The starting design was a nanobody of 115 residues, directed at a DUF2703 domain-containing protein from Desulfobacca acetoxidans.

Target sequence: MKQVKTIKITWERLVDDKGETCDRCRDTEIELDKAVRFLEKSLAPGGVHFSVEKRGLNFAEFSQDPSRSNRLWIDGRPLEKWVRAEVGQSPCWGPCQGAECRTLEVNGTIHETIPAELIIKAGLLAVQRQVKKLSGKHP

Starting nanobody: QVQLVESGGALVQPGGSLRLSCAASGFDFIFVEVRWYRQAPGKEREWVAGMLIVLNLISYEDSVKGRFTISRDDARNTVYLQMNSLKPEDTAVYYCNVESPDEYWGQGTQVTVSS

Co-folded model of the target and the binder:
């Protein structure tokens, strides 16, 4: 409990001059919030906590690399590495202006919105990795 | 298709044992939290035990500690509740509950402990 690590979740998406983002990112935020509520509820008895940082990209940053939008890291590792997803792209509109925006493909299913289930899976794997580190011959 | 099927409920004498099963399909099994609840006639549904499977994080209601044991069989996507030293007050419909992150309920299995 006293030495419990807080696992950091970072989410990055385009936020335009009006403070808006595309639909897939708006929906991903809902899914992220749901995932974090589940992880906190399930793991608080074990003394594990999560912190969430939501970063905005302006349009200039987005235009240089649209695949930076709607990207998640858990404990410093990209979500796609945790869940063995492949990063792809599809057209997105609104603030994204038809750019080829980030998708994740998992087991043949392409996700424009990142579902809470994938974020939860990655969060639990991150906790499992921390547990292994603590039990694996630390000085 | 999500499906939860409880089984194993029966009539037993005080001091007896039963094993309940919860077969869970349509989930990514090891990444869910499975819980057992029970509901006696005229009472509120109450939590009995839970397991966050991938981390083997297990908890029990105080009144069942030492008598009930939760376990799993990953190959069968099934969670068990071994109930020992059964008492008449354990009489209830037992429900399997899964959260991932949405909540799902089975239809329940009847356990009756009578002298």
């Amino acid at each position: 409990m006293k030495q419990v690590k807080t696992i950091k979740i970072t989410w990055e998406r385009l936020v335009d001059d009006k403070g808006e983002t595309c639909d897939r990112c708006r929906d991903t935020e809902i899914e992220l919030d749901k995932a974090v509520r589940f992880l906190e509820k399930s793991l608080a008895p074990g003394g594990v906590h999560f912190s969430v940082e939501k970063r905005g990209l302006n349009f200039a940053e987005f235009s240089q690399d649209p695949s930076r939008s709607n990207r998640l890291w858990i404990d410093g590792r990209p979500l796609e590495k945790w869940v063995r997803a492949e990063v792809g792209q599809s057209p997105c509109w609104g603030p994204c202006q038809g750019a080829e925006c980030r998708t994740l493909e998992v087991n043949g299913t392409i996700h424009e919105t990142i579902p809470a289930e994938l974020i939860i899976k990655a969060g639990l794997l991150a906790v499992q990795r921390q547990v292994k580190k603590l039990s694996g011959k630390h000085p | 298709q999500v499906q939860l099927v409880e089984s194993g409920g029966a009539l037993v004498q005080p001091g007896g044992s039963l094993r309940l099963s919860c077969a869970a399909s349509g989930f990514d099994f090891i990444f869910v939290e499975v819980r057992w609840y029970r509901q006696a006639p005229g009472k509120e549904r109450e939590w009995v035990a839970g397991m966050l499977i991938v981390l083997n994080l297990i908890s029990y209601e105080d009144s069942v500690k030492g008598r009930f044991t939760i376990s799993r069989d990953d190959a069968r996507n099934t969670v068990y509740l071994q109930m020992n030293s059964l008492k008449p007050e354990d009489t209830a419909v037992y429900y399997c509950n899964v959260e991932s992150p949405d909540e799902y309920w089975g239809q329940g299995t009847q356990v009756t402990v009578s002298s």

All structures and binding outcomes here were computed, not measured. Residues are numbered sequentially along each chain, without an antibody numbering scheme.

The nanobody sat against a mostly helical surface. Its CDR1 reached target Phe38, Ser42 and the stretch from Lys121 to Leu125, while CDR2 laid aliphatic side chains against target Leu43, Leu124, Val127 and Gln128. CDR3 covered target Phe38 and Ile120. Binder Asp28, Glu99 and Asp102 formed salt bridges with target Lys121, Lys41 and Lys34, respectively. Each candidate was made from the parent sequence, meaning the best design up to that point, and compared with it.

The first candidate carried Glu33Tyr in CDR1, where the glutamate lay against target Phe38 and hydrogen-bonded to Ser42. Introduced into the parent sequence, the edit produced no net change in predicted binding and was not kept. The tyrosine rested on both target residues without the hydrogen bond, so ring packing may have roughly offset the lost polar contact.

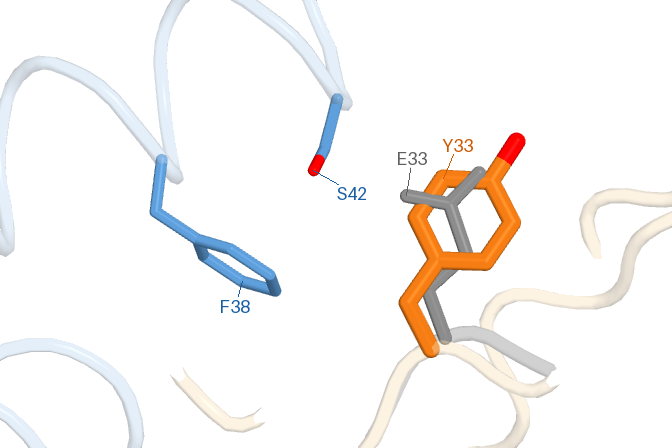
Glu33Tyr beside target Phe38 and Ser42, with the old side chain gray, the new one orange and target residues blue. The close-ups each come from a single predicted structure, whose polar contacts are dashed; a bond that most other predictions lack is treated as absent in the text.

Phe31Leu replaced a CDR1 ring that lay across target Lys121, Leu124 and Leu125. Relative to the parent sequence, it made the modeled interaction much weaker. The leucine found no lasting partner, the pose shifted, and binder Glu33 lost its hydrogen bond. A broad aromatic face was probably needed to reach this patch and steady the nanobody.

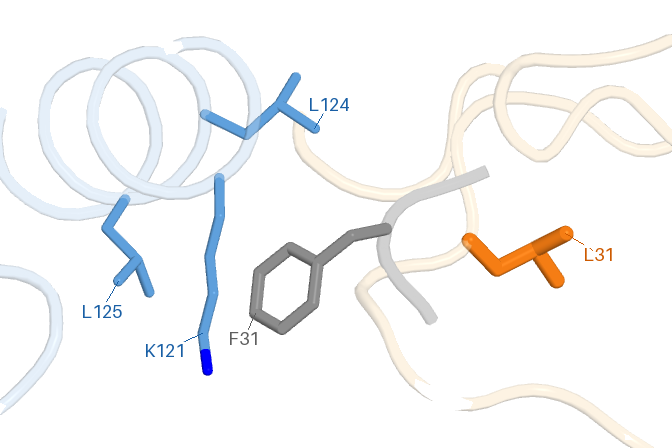
Phe31Leu with target Lys121, Leu124 and Leu125.

Arg35Glu reversed a positive charge that sat near target Lys41. The modeled complex suggested that this loosened binding. The glutamate made no consistent contact with the target, so the seemingly available salt bridge never formed. The contacts did not explain the loss.

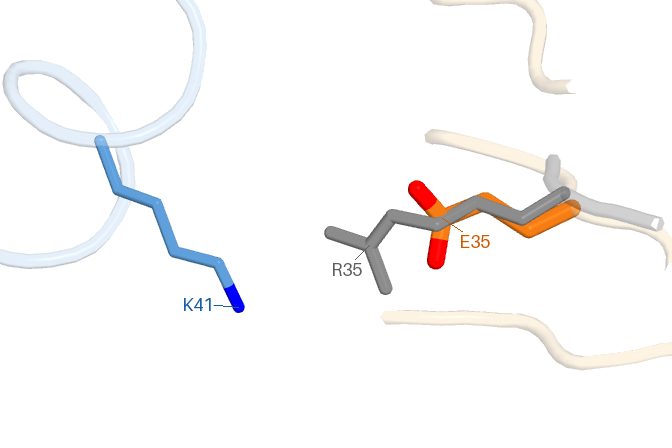
Arg35Glu near target Lys41.

Pro101Leu altered CDR3 where the proline touched target Lys34, Phe38 and Ile120. With this edit, binding was likely to be far poorer. The leucine kept Ile120 but otherwise moved to target Ala116 and Glu117, and binder Asp102 lost its salt bridge to Lys34. Proline restricts the backbone and may have held the loop in a shape that served its neighbors.

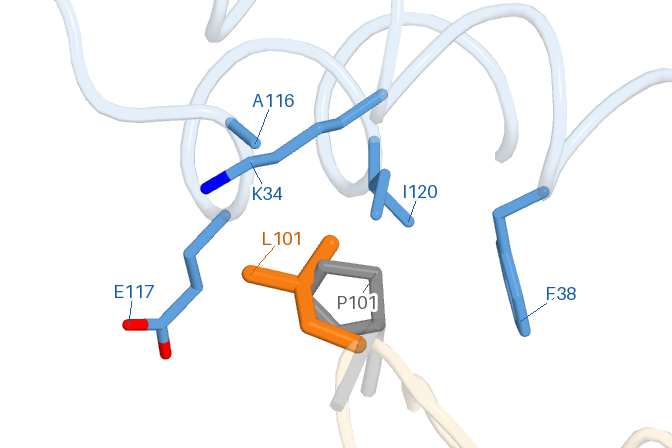
Pro101Leu with target Lys34, Phe38, Ala116, Glu117 and Ile120.

Val54Leu lengthened a CDR2 side chain that touched only target Leu124. As a result, predicted affinity was gained, and this candidate became the parent sequence. The leucine extended to target Leu125 and Gln128, while binder Leu55 picked up target Met1 and binder Leu57 picked up target Pro45. The extra reach probably buried more nonpolar helix surface and seated the loop more closely.

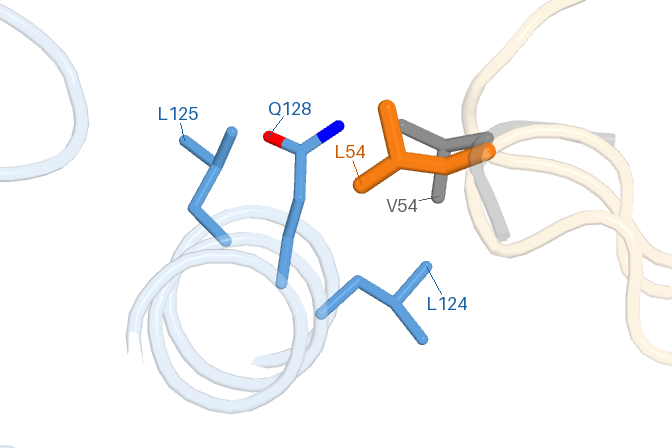
Val54Leu with target Leu124, Leu125 and Gln128.

Glu33Tyr/Leu54Val/Pro101Leu changed all three loops. In the parent sequence, Glu33 met target Phe38 and Ser42, Leu54 met Leu124, Leu125 and Gln128, and Pro101 met Lys34 and Ile120. Predicted binding after these edits was sharply reduced. Tyr33 only grazed target Ser42, Val54 fell back to Leu124, and Leu101 again turned toward Ala116 and Glu117. Valine at 54 and leucine at 101 had each been the poorer option alone, so both plausibly contributed.

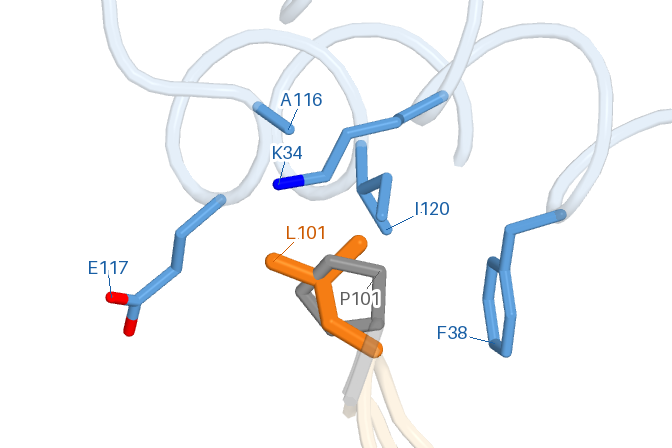
Pro101Leu, one edit of this candidate, with target Lys34, Phe38, Ala116, Glu117 and Ile120.

Next came Asp28Glu/Phe31Trp/Ser100Phe. Asp28 paired with target Lys121, Phe31 covered Lys121, Leu124 and Leu125, and Ser100 in CDR3 only brushed Phe38. Together the edits produced a gain in computed binding and were carried forward. Glu28 kept the salt bridge, Trp31 lay on target Lys121 and Leu125, and Phe100 settled against Glu117, Ile120 and Lys121. Binder Glu103 also gained a salt bridge to target Lys41. Filling underused space with a ring at 100 was an attractive explanation, although no edit was tested alone.

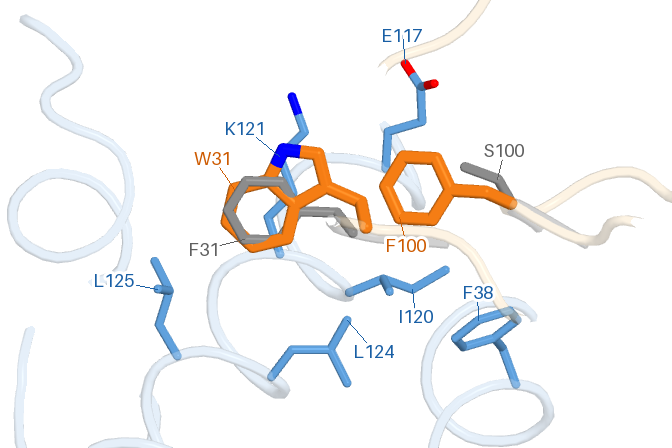
Phe31Trp and Ser100Phe with target Phe38, Glu117, Ile120, Lys121, Leu124 and Leu125.

Trp31Phe/Glu33Tyr/Leu57Gln followed. Trp31 rested on target Lys121 and Leu125, Glu33 hydrogen-bonded to Ser42, and Leu57 in CDR2 contacted Met1, Leu43 and Gly46. The edits made the predicted interaction far weaker than that of the parent sequence. Phe31 regained target Leu124 and Tyr33 met Phe38 and Ser42, but Gln57 traded its packing for a hydrogen bond to the Ser42 backbone. Binder Leu52, Leu55 and Ser59 also lost contacts. A polar amide may have suited this nonpolar patch poorly, though its share of the loss was not isolated.

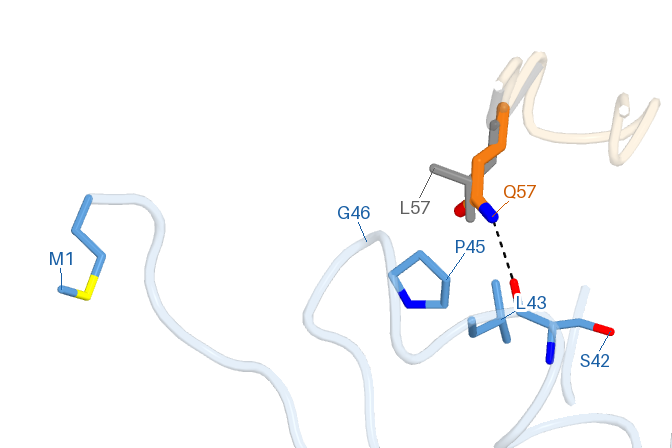
Leu57Gln with target Met1, Ser42, Leu43, Pro45 and Gly46.

Glu33Tyr/Leu52Val replaced the glutamate bonded to target Ser42 and a CDR2 leucine touching Ser42, Leu43 and Leu124. The modeled complex suggested tighter binding, and the pair entered the parent sequence. Tyr33 covered target Phe38 and Ser42, Val52 kept Ser42 and Leu43, and binder Phe100 now reached Phe38 too. The smaller valine may have made room for the tyrosine. Glu33Tyr alone had been neutral in the starting design, but Leu52Val was never tried separately, so the credit stayed with the pair.

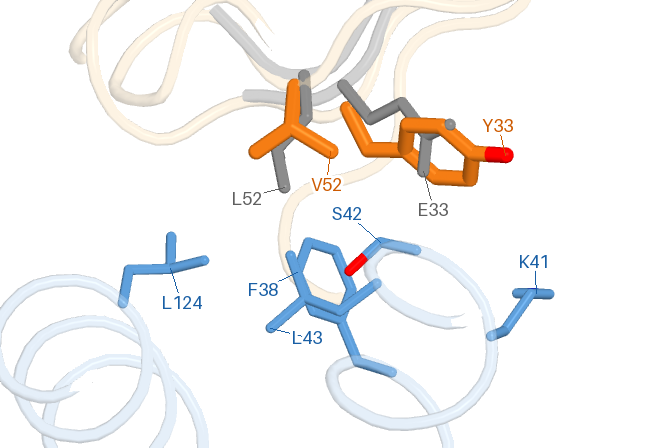
Leu52Val and Glu33Tyr with target Phe38, Lys41, Ser42, Leu43 and Leu124.

Trp31Phe/Val52Leu/Phe100Thr involved the tryptophan on target Lys121 and Leu125, the valine on Ser42 and Leu43, and the ring spanning Phe38, Glu117, Ile120 and Lys121. With these edits, binding was expected to be much poorer. Phe31 and Leu52 both reached target Leu124, but Thr100 merely skimmed the surface the ring had covered, and binder Leu55 and Leu57 lost contacts. Lost bulk at 100 was a plausible cause, entangled with the two reversions.

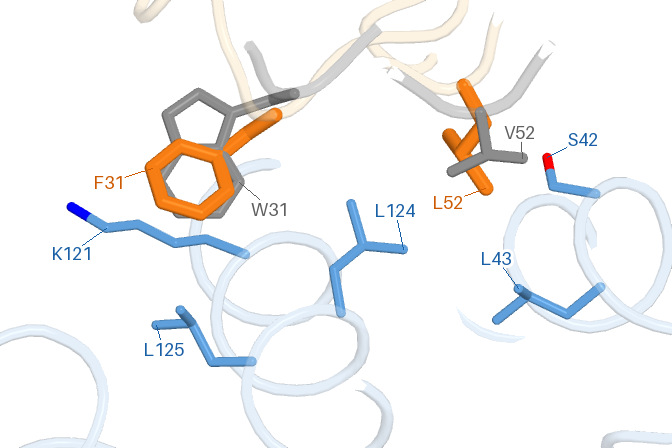
Trp31Phe and Val52Leu with target Ser42, Leu43, Lys121, Leu124 and Leu125.

Arg35Thr put a small, neutral residue in place of the arginine near target Lys41. Predicted affinity was neither gained nor lost, and the arginine stayed. The threonine did not engage the target. As removing the positive charge brought no benefit, its closeness to the lysine apparently cost little.

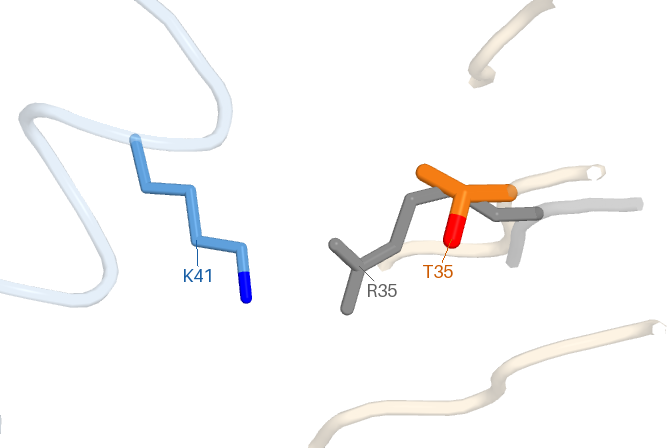
Arg35Thr near target Lys41.

Tyr33Gly/Leu54Ile removed the ring on target Phe38 and Ser42 and rebranched the side chain on Leu124 and Gln128. Modeled binding after this pair was greatly reduced. Ile54 kept the same partners, whereas Gly33 had none, and binder Phe100 lost target Phe38. The gap left by glycine seemed the likelier cause, although a cost from isoleucine could not be excluded.

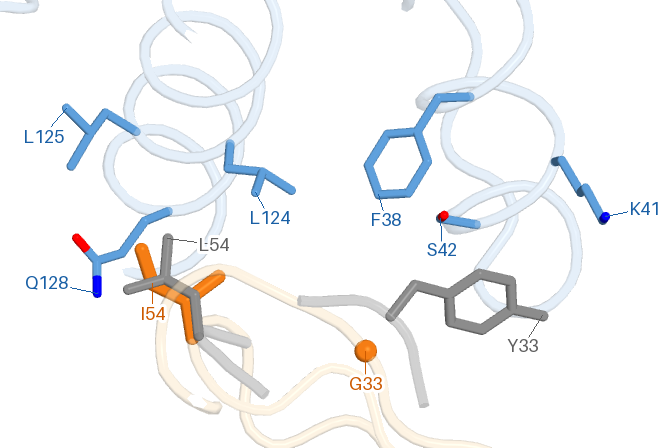
Leu54Ile and Tyr33Gly with target Phe38, Lys41, Ser42, Leu124, Leu125 and Gln128.

Leu55Gly/Pro101Thr replaced a leucine touching target Met1, Val127 and Gln128 and the proline, by then against Lys34, Ala116 and Glu117. Introduced into the parent sequence, the pair produced a large loss in predicted binding. The complex was too uncertain for new contacts to be read. Stripping a hydrophobic side chain from CDR2 while freeing the CDR3 backbone may have unsettled both loops.

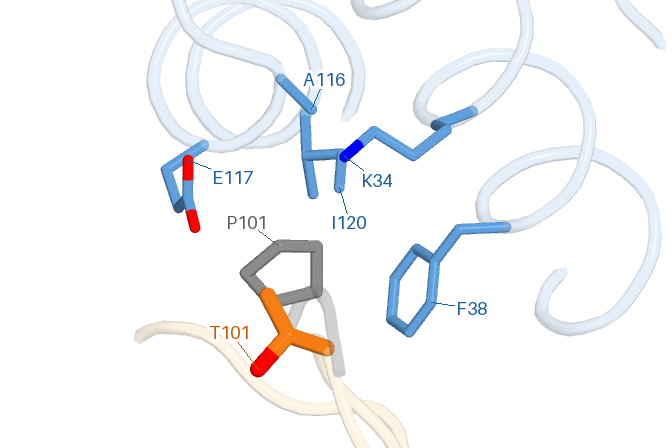
Pro101Thr with target Lys34, Phe38, Ala116, Glu117 and Ile120.

Tyr33Trp/Leu57Phe/Ser59Leu enlarged the residues facing target Phe38 and Ser42 (Tyr33), Met1, Leu43 and Gly46 (Leu57), and Pro45 (Ser59). The computed interaction was neither stronger nor weaker, and the parent sequence stood. Trp33 added target Lys41, Phe57 added Pro45, and Leu59 stayed on Pro45. Meanwhile binder Val52 lost target Ser42 and binder Phe100 lost target Phe38, so the extra bulk appeared to redistribute the packing without improving it.

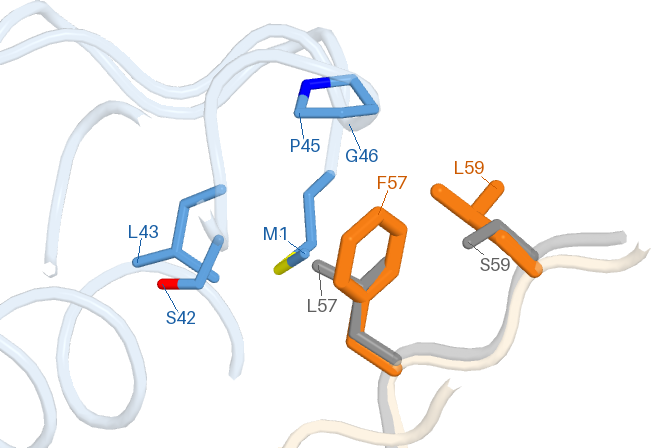
Leu57Phe and Ser59Leu with target Met1, Ser42, Leu43, Pro45 and Gly46.

In Leu54Phe/Phe100Tyr/Pro101Lys, the outgoing leucine touched target Leu124 and Gln128, the phenylalanine Phe38, Glu117, Ile120 and Lys121, and the proline Lys34, Ala116 and Glu117. The modeled complex suggested much looser binding. Phe54 added target Leu125 and Lys101 formed a salt bridge with Glu117, but Tyr100 retained only Glu117, and binder Leu55 and Leu57 left target Met1. The new charge pair apparently could not offset the lost hydrophobic contact, which the hydroxyl, the missing proline or the larger ring at 54 could have caused.

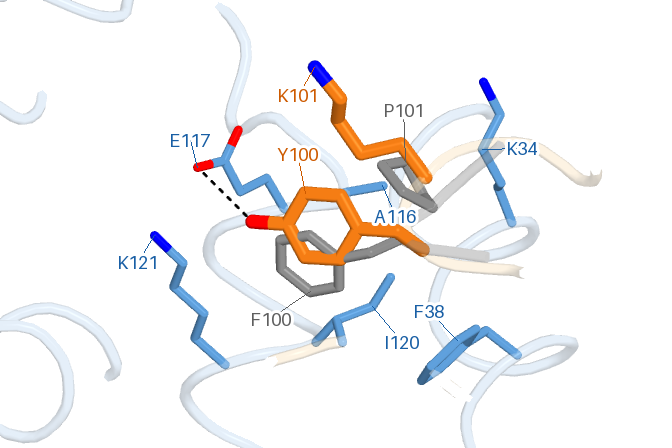
Phe100Tyr and Pro101Lys with target Lys34, Phe38, Ala116, Glu117, Ile120 and Lys121.

Arg35Phe exchanged the arginine near target Lys41 for an aromatic ring. With this edit, binding was likely to be far poorer. Phe35 found no stable partner, and binder Val52, Leu57 and Ser59 lost target Ser42, Leu43 and Pro45, respectively. None of the replacements at 35 had engaged the target, yet their outcomes differed, which suggested indirect effects on how the nanobody sat.

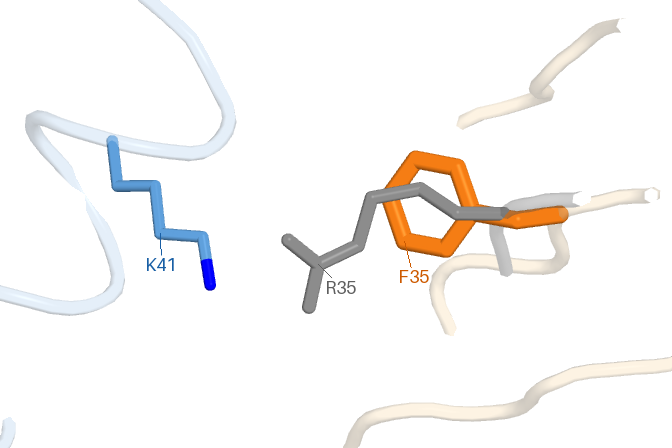
Arg35Phe near target Lys41.

Glu99Leu/Glu103Arg replaced two CDR3 glutamates that formed salt bridges with target Lys41, with Glu99 also touching Phe38. Predicted affinity was lost as a result, and the edits were dropped. Leu99 preserved the Phe38 contact, but both bridges disappeared and Arg103 set a positive charge beside the lysine. That loss of charge complementarity was the probable reason.

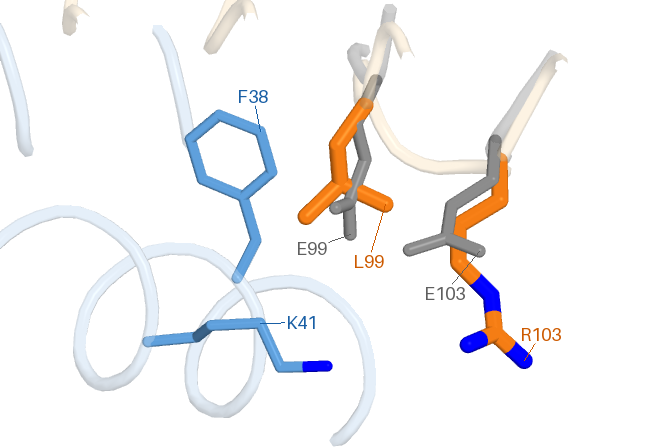
Glu99Leu and Glu103Arg with target Phe38 and Lys41.

The best design overall carried Asp28Glu/Phe31Trp/Glu33Tyr/Leu52Val/Val54Leu/Ser100Phe. It was predicted to bind far better than the starting nanobody, and its interface was modeled with confidence.

Final nanobody: QVQLVESGGALVQPGGSLRLSCAASGFEFIWVYVRWYRQAPGKEREWVAGMVILLNLISYEDSVKGRFTISRDDARNTVYLQMNSLKPEDTAVYYCNVEFPDEYWGQGTQVTVSS

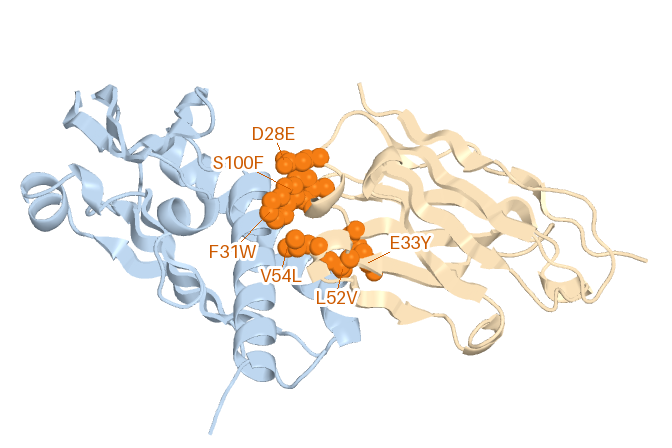
The final complex, with the target pale blue, the binder pale orange and side chains that differ from the start as orange spheres.

For this target, the predictions favored hydrophobic coverage of the helices, supported by acidic partners for their lysines. They favored an aromatic residue at binder 31 over target Lys121 and Leu125, and leucine over valine at 54, against Leu124 and Gln128. Those preferences rested on single edits. Combined edits supported phenylalanine at binder 100, between target Phe38 and Ile120, tyrosine at 33 together with valine at 52 around target Ser42, and nonpolar side chains at 55 and 57 near target Met1. Binder Glu28, Asp102 and the Glu99 and Glu103 pair supplied the charges for target Lys121, Lys34 and Lys41, respectively.

The predictions argued against replacing binder Pro101, since every candidate that did so fared much worse, and against glutamate or phenylalanine at 35. Candidates that shrank the side chains at 33, 55 or 100, made 57 polar, or removed the acids facing target Lys41 were also disfavored, although those edits came in combinations. An added hydrogen bond, salt bridge or larger ring brought no predicted gain when existing packing was lost along with it.